Biochemist: The target is an Alba-like domain-containing DNA/RNA-binding protein from Ichthyophthirius multifiliis: MSEQQQNQRQQHNSSTINVSRTTTSRTIQTRIKGALNHHEKVTVSGIGSAVENVVQSVAELQQKKLVVIAKTTTNLANQQSQRQSHQLLVELTRGEEFKLGGNQQQEQN

The starting design is a 68-residue minibinder: DDLFEIVYEVLRQMVQQPDLSPPDLYLLLRVLERKARKFARNGGDSEKQKAMIERFEEIIERRIREMQ

This is the structural model for those sequences.
């Protein structure tokens, strides 16, 4: 019996949010806030033209003090088989104004 | 609420990270420059933005000298 399927749905160890160029800043922010209710650290990743959307979404959340940047990492995209594609990864933790999801924590774990 | 300024502040925090290489620092500069160009197309080509980009370039150049 494999338990891999239910773990993917709950993002136990995969707190990485991959952003495409079409993912809006509002959607990214909603996903980051949702993931931070379940994890103390969330990584947001974007490649190429999506990097601007990562930066913008993080900037808007940081302005509201909802996140803190814990680490920034970049790749020159050699592993993705694309020449010169840049990947930005930003690791975030909860900021001082972040409110855990109130009534629903993972209390049924 | 000025999107350019909040993007600038985040990029300044990112360039302080210890594991970045010179290509990484230039990637962050290109993000800032793209945002400035988009902002200018919306009628906001101000001397403030250009001064902020110049300051960011100085920060990057200083970081690169410190790596040597």
């Amino acid at each position: 019996m494999s338990e891999q399927q239910q773990n993917q749905r709950q993002q136990h160890n995969s707190s990485t949010i991959n952003v495409s160029r079409t993912t809006t800043s509002r959607t990214i922010q909603t996903r980051i806030k949702g993931a931070l209710n379940h994890h103390e650290k969330v990584t947001v990743s974007g490649i190429g033209s999506a990097v601007e959307n990562v930066v913008q979404s993080v900037a808007e959340l940081q302005q509201k003090k909802l996140v803190v940047i814990a680490k920034t990492t970049t790749n020159l995209a050699n592993q993705q088989s694309q020449r010169q594609s840049h990947q930005l990864l930003v690791e975030l933790t909860r900021g001082e104004e972040f409110k855990l999801g109130g009534n629903q924590q993972q209390e049924q774990n | 609420d000025d999107l350019f300024e909040i993007v600038y502040e985040v990029l300044r925090q990112m360039v302080q990270q210890p594991d970045l290489s010179p290509p990484d620092l230039y990637l962050l500069l290109r993000v800032l420059e793209r945002k400035a160009r988009k902002f200018a197309r919306n009628g906001g080509d101000s001397e403030k933005q250009k001064a902020m980009i110049e300051r960011f370039e100085e920060i990057i150049e200083r970081r690169i000298r410190e790596m040597q």

What does the site look like?

Structural biologist: A helical stretch of the target offers nonpolar Val51, Val55, Val58 and Ala59 among polar Glu52, Gln56, Glu60, Gln62 and Gln63. Neighbouring strands contribute Ile69, Thr72, Thr74, His86, Leu88 and Val90. All structures and binding outcomes here are computed, not measured. Each trial mutates the incumbent, the best binder so far.

Biochemist: What do Leu11Met and Leu25Met do?

Structural biologist: Predicted binding is weaker. Met11, in the binder's first helix, meets target Val55 as leucine did, while position 25 has no lasting contact either way. Binder Val31 shifts from Val55 to Val51, but the contacts offer no clear cause.

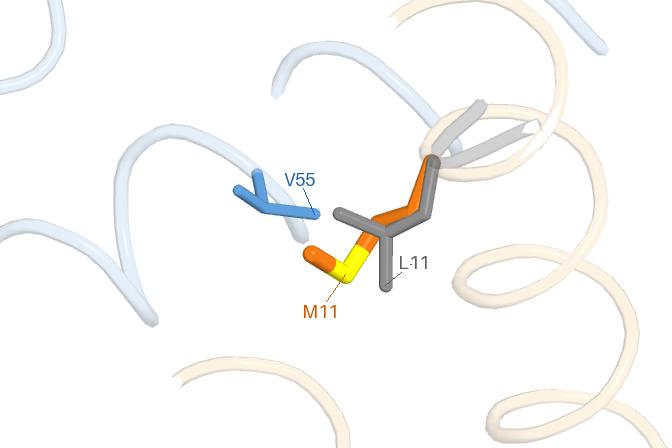
Leu11Met beside target Val55, with the old side chain gray, the new one orange and the target residue blue. In every panel, a dashed line is a polar contact in that particular model; the text goes by what most predictions agree on, which may be fewer bonds.

Biochemist: And Ile6Leu with Val31Trp?

Structural biologist: That pair underperforms badly in silico. Ile6 lay against target Ala59, Glu60 and Gln63, and Val31, in the second helix, against Val55. Now the binder cannot be placed reliably. Tryptophan may be too bulky, though either mutation could be responsible.

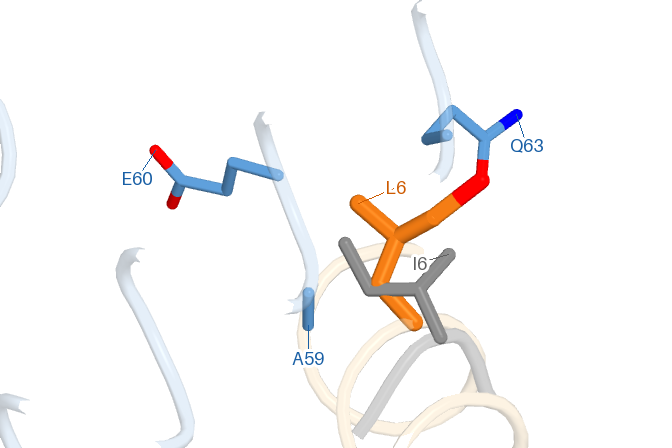
Ile6Leu with target Ala59, Glu60 and Gln63.

Biochemist: What about Leu3Thr and Val31Met?

Structural biologist: Together they are expected to hurt. Met31 keeps target Val55 and adds Val51 and Glu52, but Thr3 only grazes Gln56, where leucine covered both Gln56 and Glu60. That lost packing may outweigh the gain.

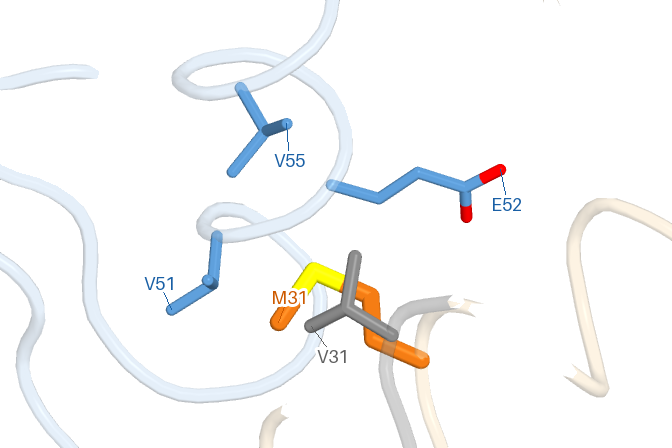
Val31Met with target Val51, Glu52 and Val55.

Biochemist: How do Leu11Trp and Arg34Lys fare?

Structural biologist: Predicted binding is far weaker. Leu11 rested on target Val55 and Arg34 formed a salt bridge with Glu52, but the mutant has no dependable binding arrangement. Lysine keeps the charge, so I suspect the large indole ring more.

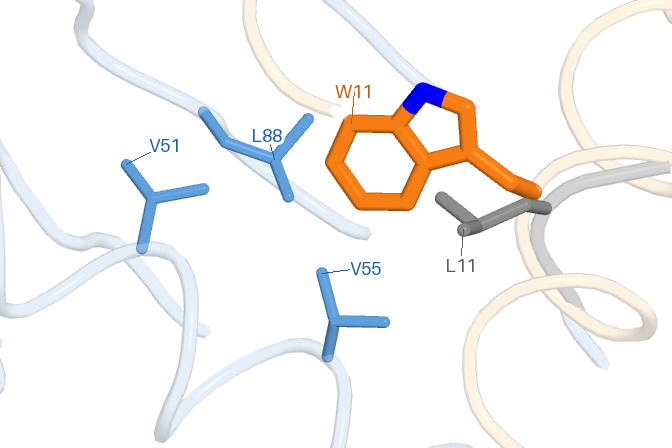
Leu11Trp with target Val51, Val55 and Leu88.

Biochemist: What happens with Ile6Ala and Gln17Glu?

Structural biologist: This design outperforms the start in silico and becomes the incumbent. Ala6 retains target Ala59 and Gln63 while releasing Glu60. Glu17 keeps glutamine's contact with Thr72, adds a hydrogen bond to its backbone, and lies against target Lys71, whose positive charge may suit it. Binder Met14 also reaches Val55. Neither mutation can take the credit alone.

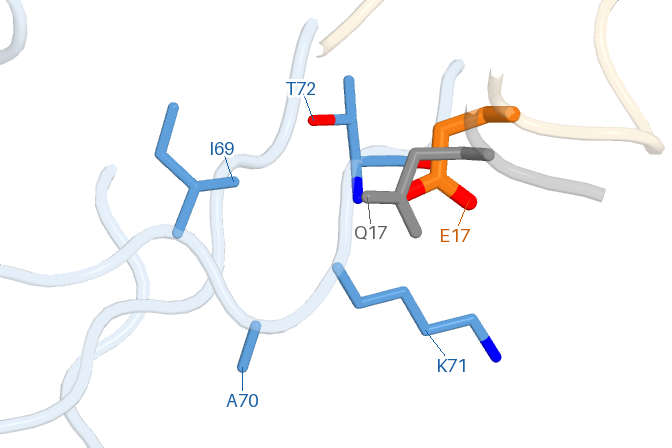
Gln17Glu with target Ile69, Ala70, Lys71 and Thr72.

Biochemist: From there, Leu3Glu and Ala6Gly?

Structural biologist: They are predicted to destabilize the complex. Glu3 replaces leucine's packing with a negative charge near target Glu60, a likely repulsion. Gly6 loses Gln63 and hardly reaches Ala59, and glycine also tends to loosen helices.

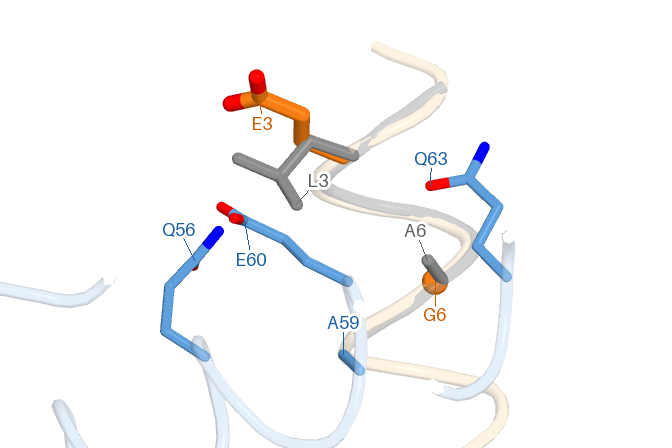
Leu3Glu and Ala6Gly with target Gln56, Ala59, Glu60 and Gln63.

Biochemist: And Gln13Arg with Glu17Arg?

Structural biologist: Expected binding is much weaker. Position 13 loses its hydrogen bond to target Gln62, and position 17 gives up Lys71 and Thr72 for a glancing contact with Ile69. Positive charge near Lys71 may be unwelcome.

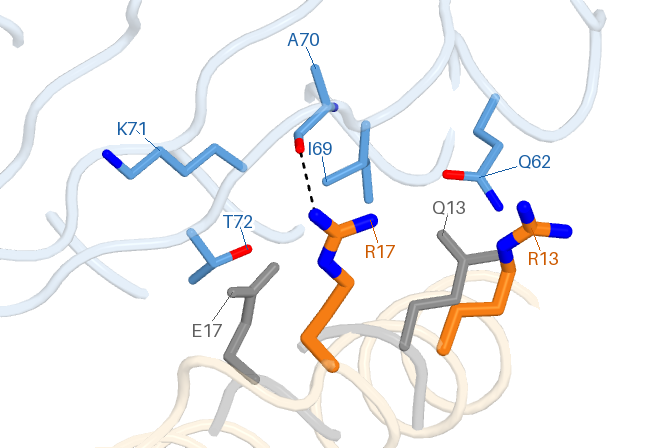
Gln13Arg and Glu17Arg with target Gln62, Ile69, Lys71 and Thr72.

Biochemist: What about Ala6Gln and Leu27His?

Structural biologist: They are expected to hurt a great deal. Gln6 keeps target Gln63 but loses Ala59, while His27 meets His86 as leucine did. Binder Val10 comes away from Ile69, and Met14 from Val55 and Leu88. This suggests a loosened hydrophobic centre, which a regained salt bridge from Arg34 to target Glu52 does not offset.

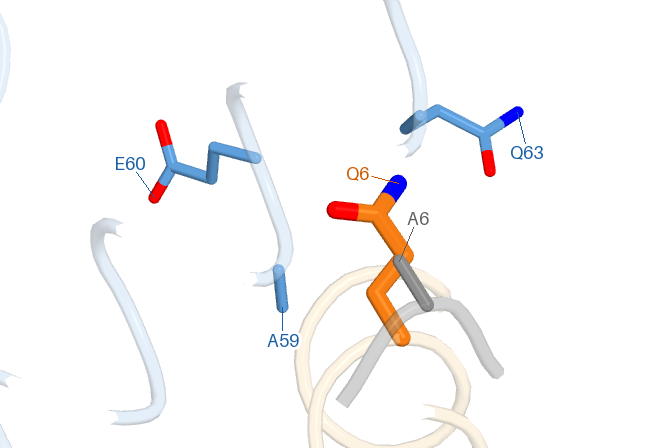
Ala6Gln with target Ala59, Glu60 and Gln63.

Biochemist: How about Leu3Ile, Val10Asn and Glu17Lys?

Structural biologist: The trio severely underperforms in silico, and its placement becomes uncertain. Val10 sat against target Val58, Ala59 and Ile69, probably a poor home for a polar amide, and Lys17 could repel Lys71. Those effects cannot be separated from the change at position 3.

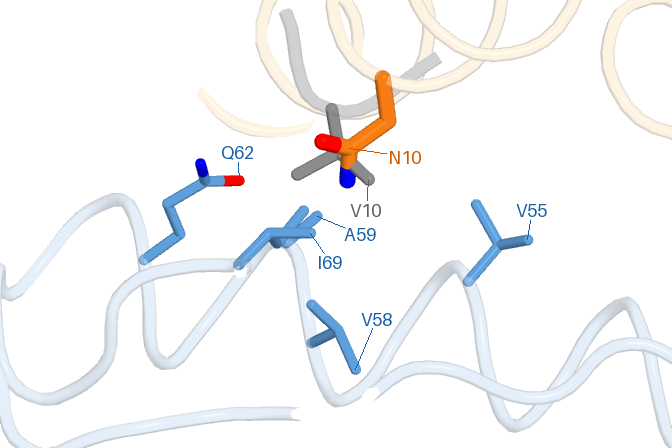
Val10Asn with target Val55, Val58, Ala59, Gln62 and Ile69.

Biochemist: And Leu3Ile with Gln13Met?

Structural biologist: Modelled binding is weaker. Ile3 preserves the contacts with target Gln56 and Glu60. Met13 leans on Gln62 without glutamine's hydrogen bond, a plausible cost, although isoleucine also favors helices less than leucine does.

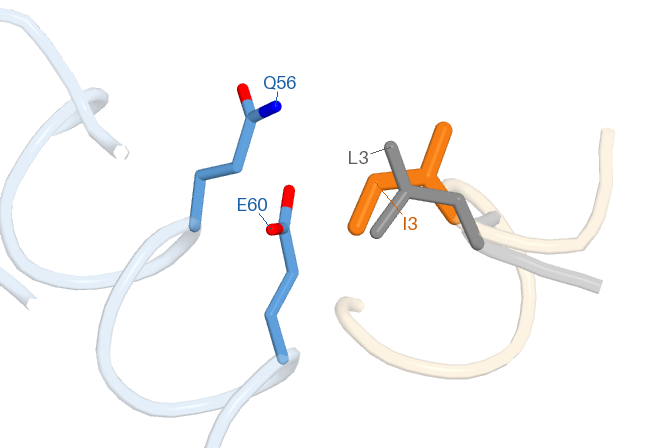
Leu3Ile with target Gln56 and Glu60.

Biochemist: What do Pro23Gln and Asp24Thr do in the second helix?

Structural biologist: Predicted binding is about unchanged, so the incumbent stays. Gln23 settles against target His86, which proline only brushed. Thr24 keeps aspartate's hydrogen bond to Thr74 but drops the one to His86, and binder Met14 loses Leu88. Gains and losses may cancel.

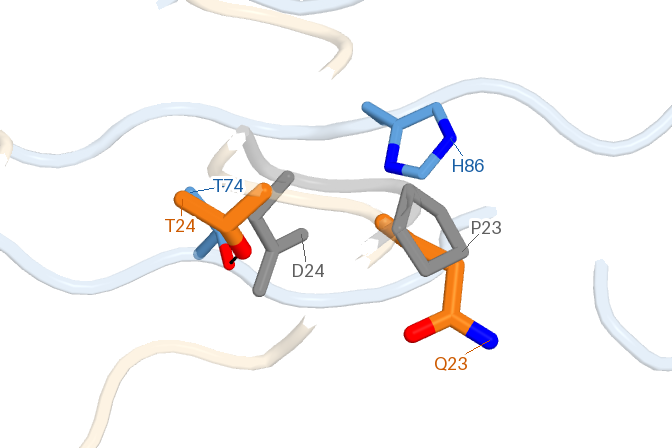
Pro23Gln and Asp24Thr with target Thr74 and His86.

Biochemist: And Pro18Gly with Leu20Val, in the binder's loop?

Structural biologist: They are predicted to stabilize the complex, and both carry forward. Gly18 only skims target Thr72, where proline made no lasting contact, but Val20 sits against Thr74, which leucine scarcely reached. Binder Asp19 gains a backbone-to-backbone hydrogen bond with Thr72 as Glu17 lets go of that residue. Removing proline's constraint may let the loop align with the strand.

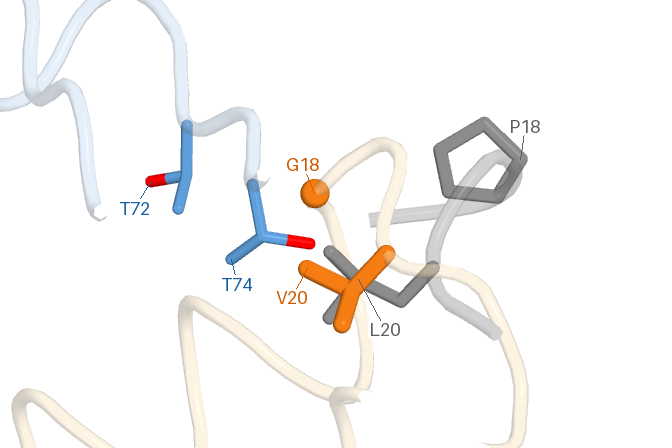
Pro18Gly and Leu20Val with target Thr72 and Thr74.

Biochemist: What follows from Asp2Glu and Gly18Tyr?

Structural biologist: The design underperforms in silico. Position 2 remains marginal at target Gln63. Tyr18 makes fuller contact with Thr72, but Asp19's backbone bond and Val20's packing disappear. Perhaps the loop needs a conformation that glycine adopts more easily.

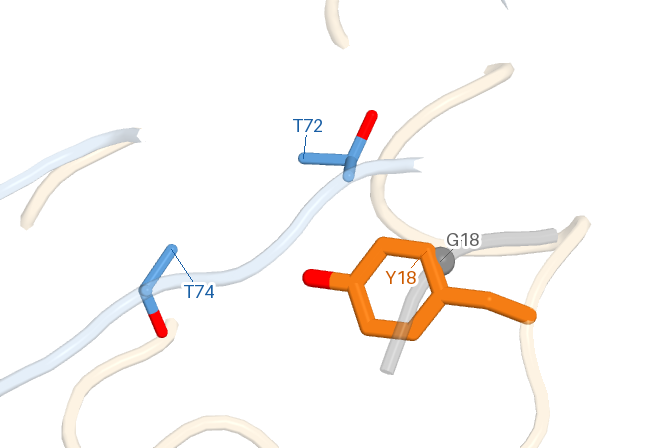
Gly18Tyr with target Thr72 and Thr74.

Biochemist: What about Val7Ile, Asp24Val and Val31Ile?

Structural biologist: Predicted binding is stronger, making this the incumbent. Ile7 rests on target Ala59, which valine only grazed. Val24 trades aspartate's hydrogen bonds for packing against both Thr74 and His86, and Ile31 keeps Glu52 while exchanging Val55 for Val51. Binder Ser21 now hydrogen-bonds to Thr74, perhaps taking over aspartate's polar role. No single mutation is isolated.

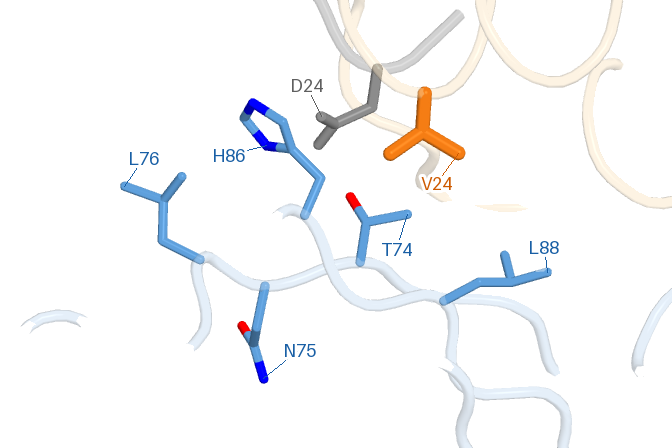
Asp24Val with target Thr74, Leu76, His86 and Leu88.

Biochemist: And Gly18Ser with Leu28Tyr?

Structural biologist: That combination is expected to hurt. Position 18 loses its faint contact with target Thr72, and binder Asp19 loses its backbone bond there, as it did with Tyr18. Position 28 merely swaps light contacts on Val51 and Val55 for others on the strands, while Met14 loses target Val90.

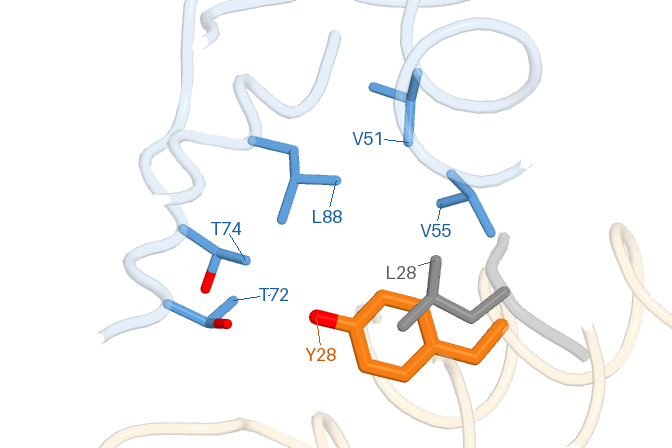
Leu28Tyr with target Val51, Val55, Thr72, Thr74 and Leu88.

Biochemist: How do Gln13Glu and Asp19Glu fare?

Structural biologist: They roughly match the incumbent in silico and are not kept. Position 13, by now against target Ile69, adds a hydrogen bond to Gln62. Glu19 retains aspartate's bonds to Thr72 and Thr74, plausibly because they involve only backbone atoms.

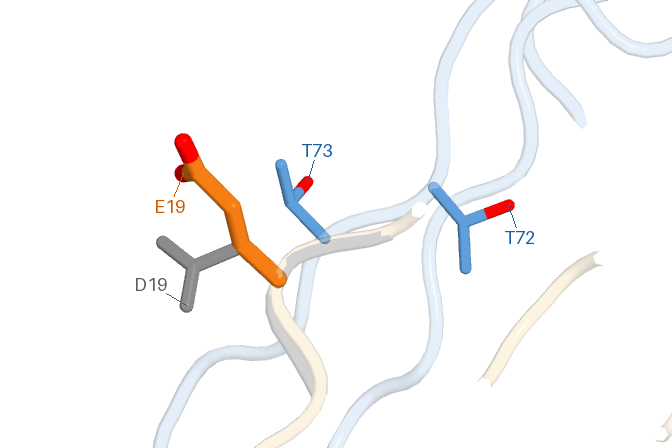
Asp19Glu with target Thr72 and Thr73.

Biochemist: Which design is best overall?

Structural biologist: The one carrying Ile6Ala, Val7Ile, Gln17Glu, Pro18Gly, Leu20Val, Asp24Val and Val31Ile. Its predicted binding is far stronger than the start's, and its interface is modelled with confidence. Its sequence is: DDLFEAIYEVLRQMVQEGDVSPPVLYLLLRILERKARKFARNGGDSEKQKAMIERFEEIIERRIREMQ

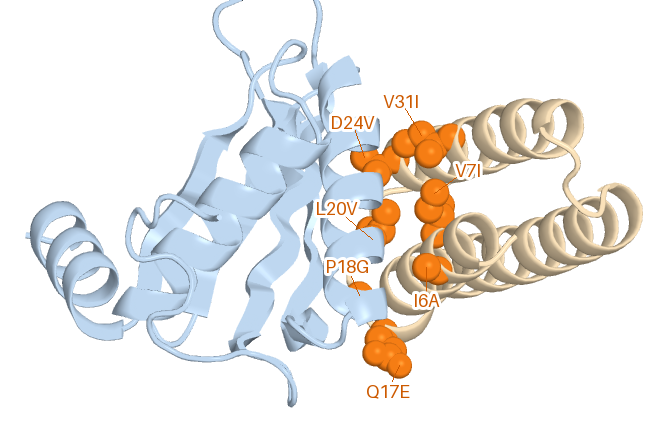
The final complex, with the target pale blue, the binder pale orange and side chains that differ from the start as orange spheres.

Biochemist: So what does this target want from a binder?

Structural biologist: Since mutations came in groups, single-position preferences are inferences. The predictions favor a nonpolar face on the first helix: Leu3 against target Glu60, small Ala6 and aliphatic Ile7 against Ala59, and Val10, Leu11 and Met14 over the patch around Val55, Val58, Ile69 and Leu88.

In the loop, they favor glycine at 18, backbone pairing from 19 to target Thr72 and Thr74, and compact Val20 and hydrogen-bonding Ser21 at Thr74. On the second helix, they favor branched nonpolar residues at 24 and 31, with positive Arg34 and Lys35 bridging to target Glu52.

They argue against tryptophan at binder positions 11 or 31, a polar residue at 10, glycine or glutamine at 6, an acid at 3, positive charge at 17, and replacements for Gly18 that disturb the loop's backbone pairing.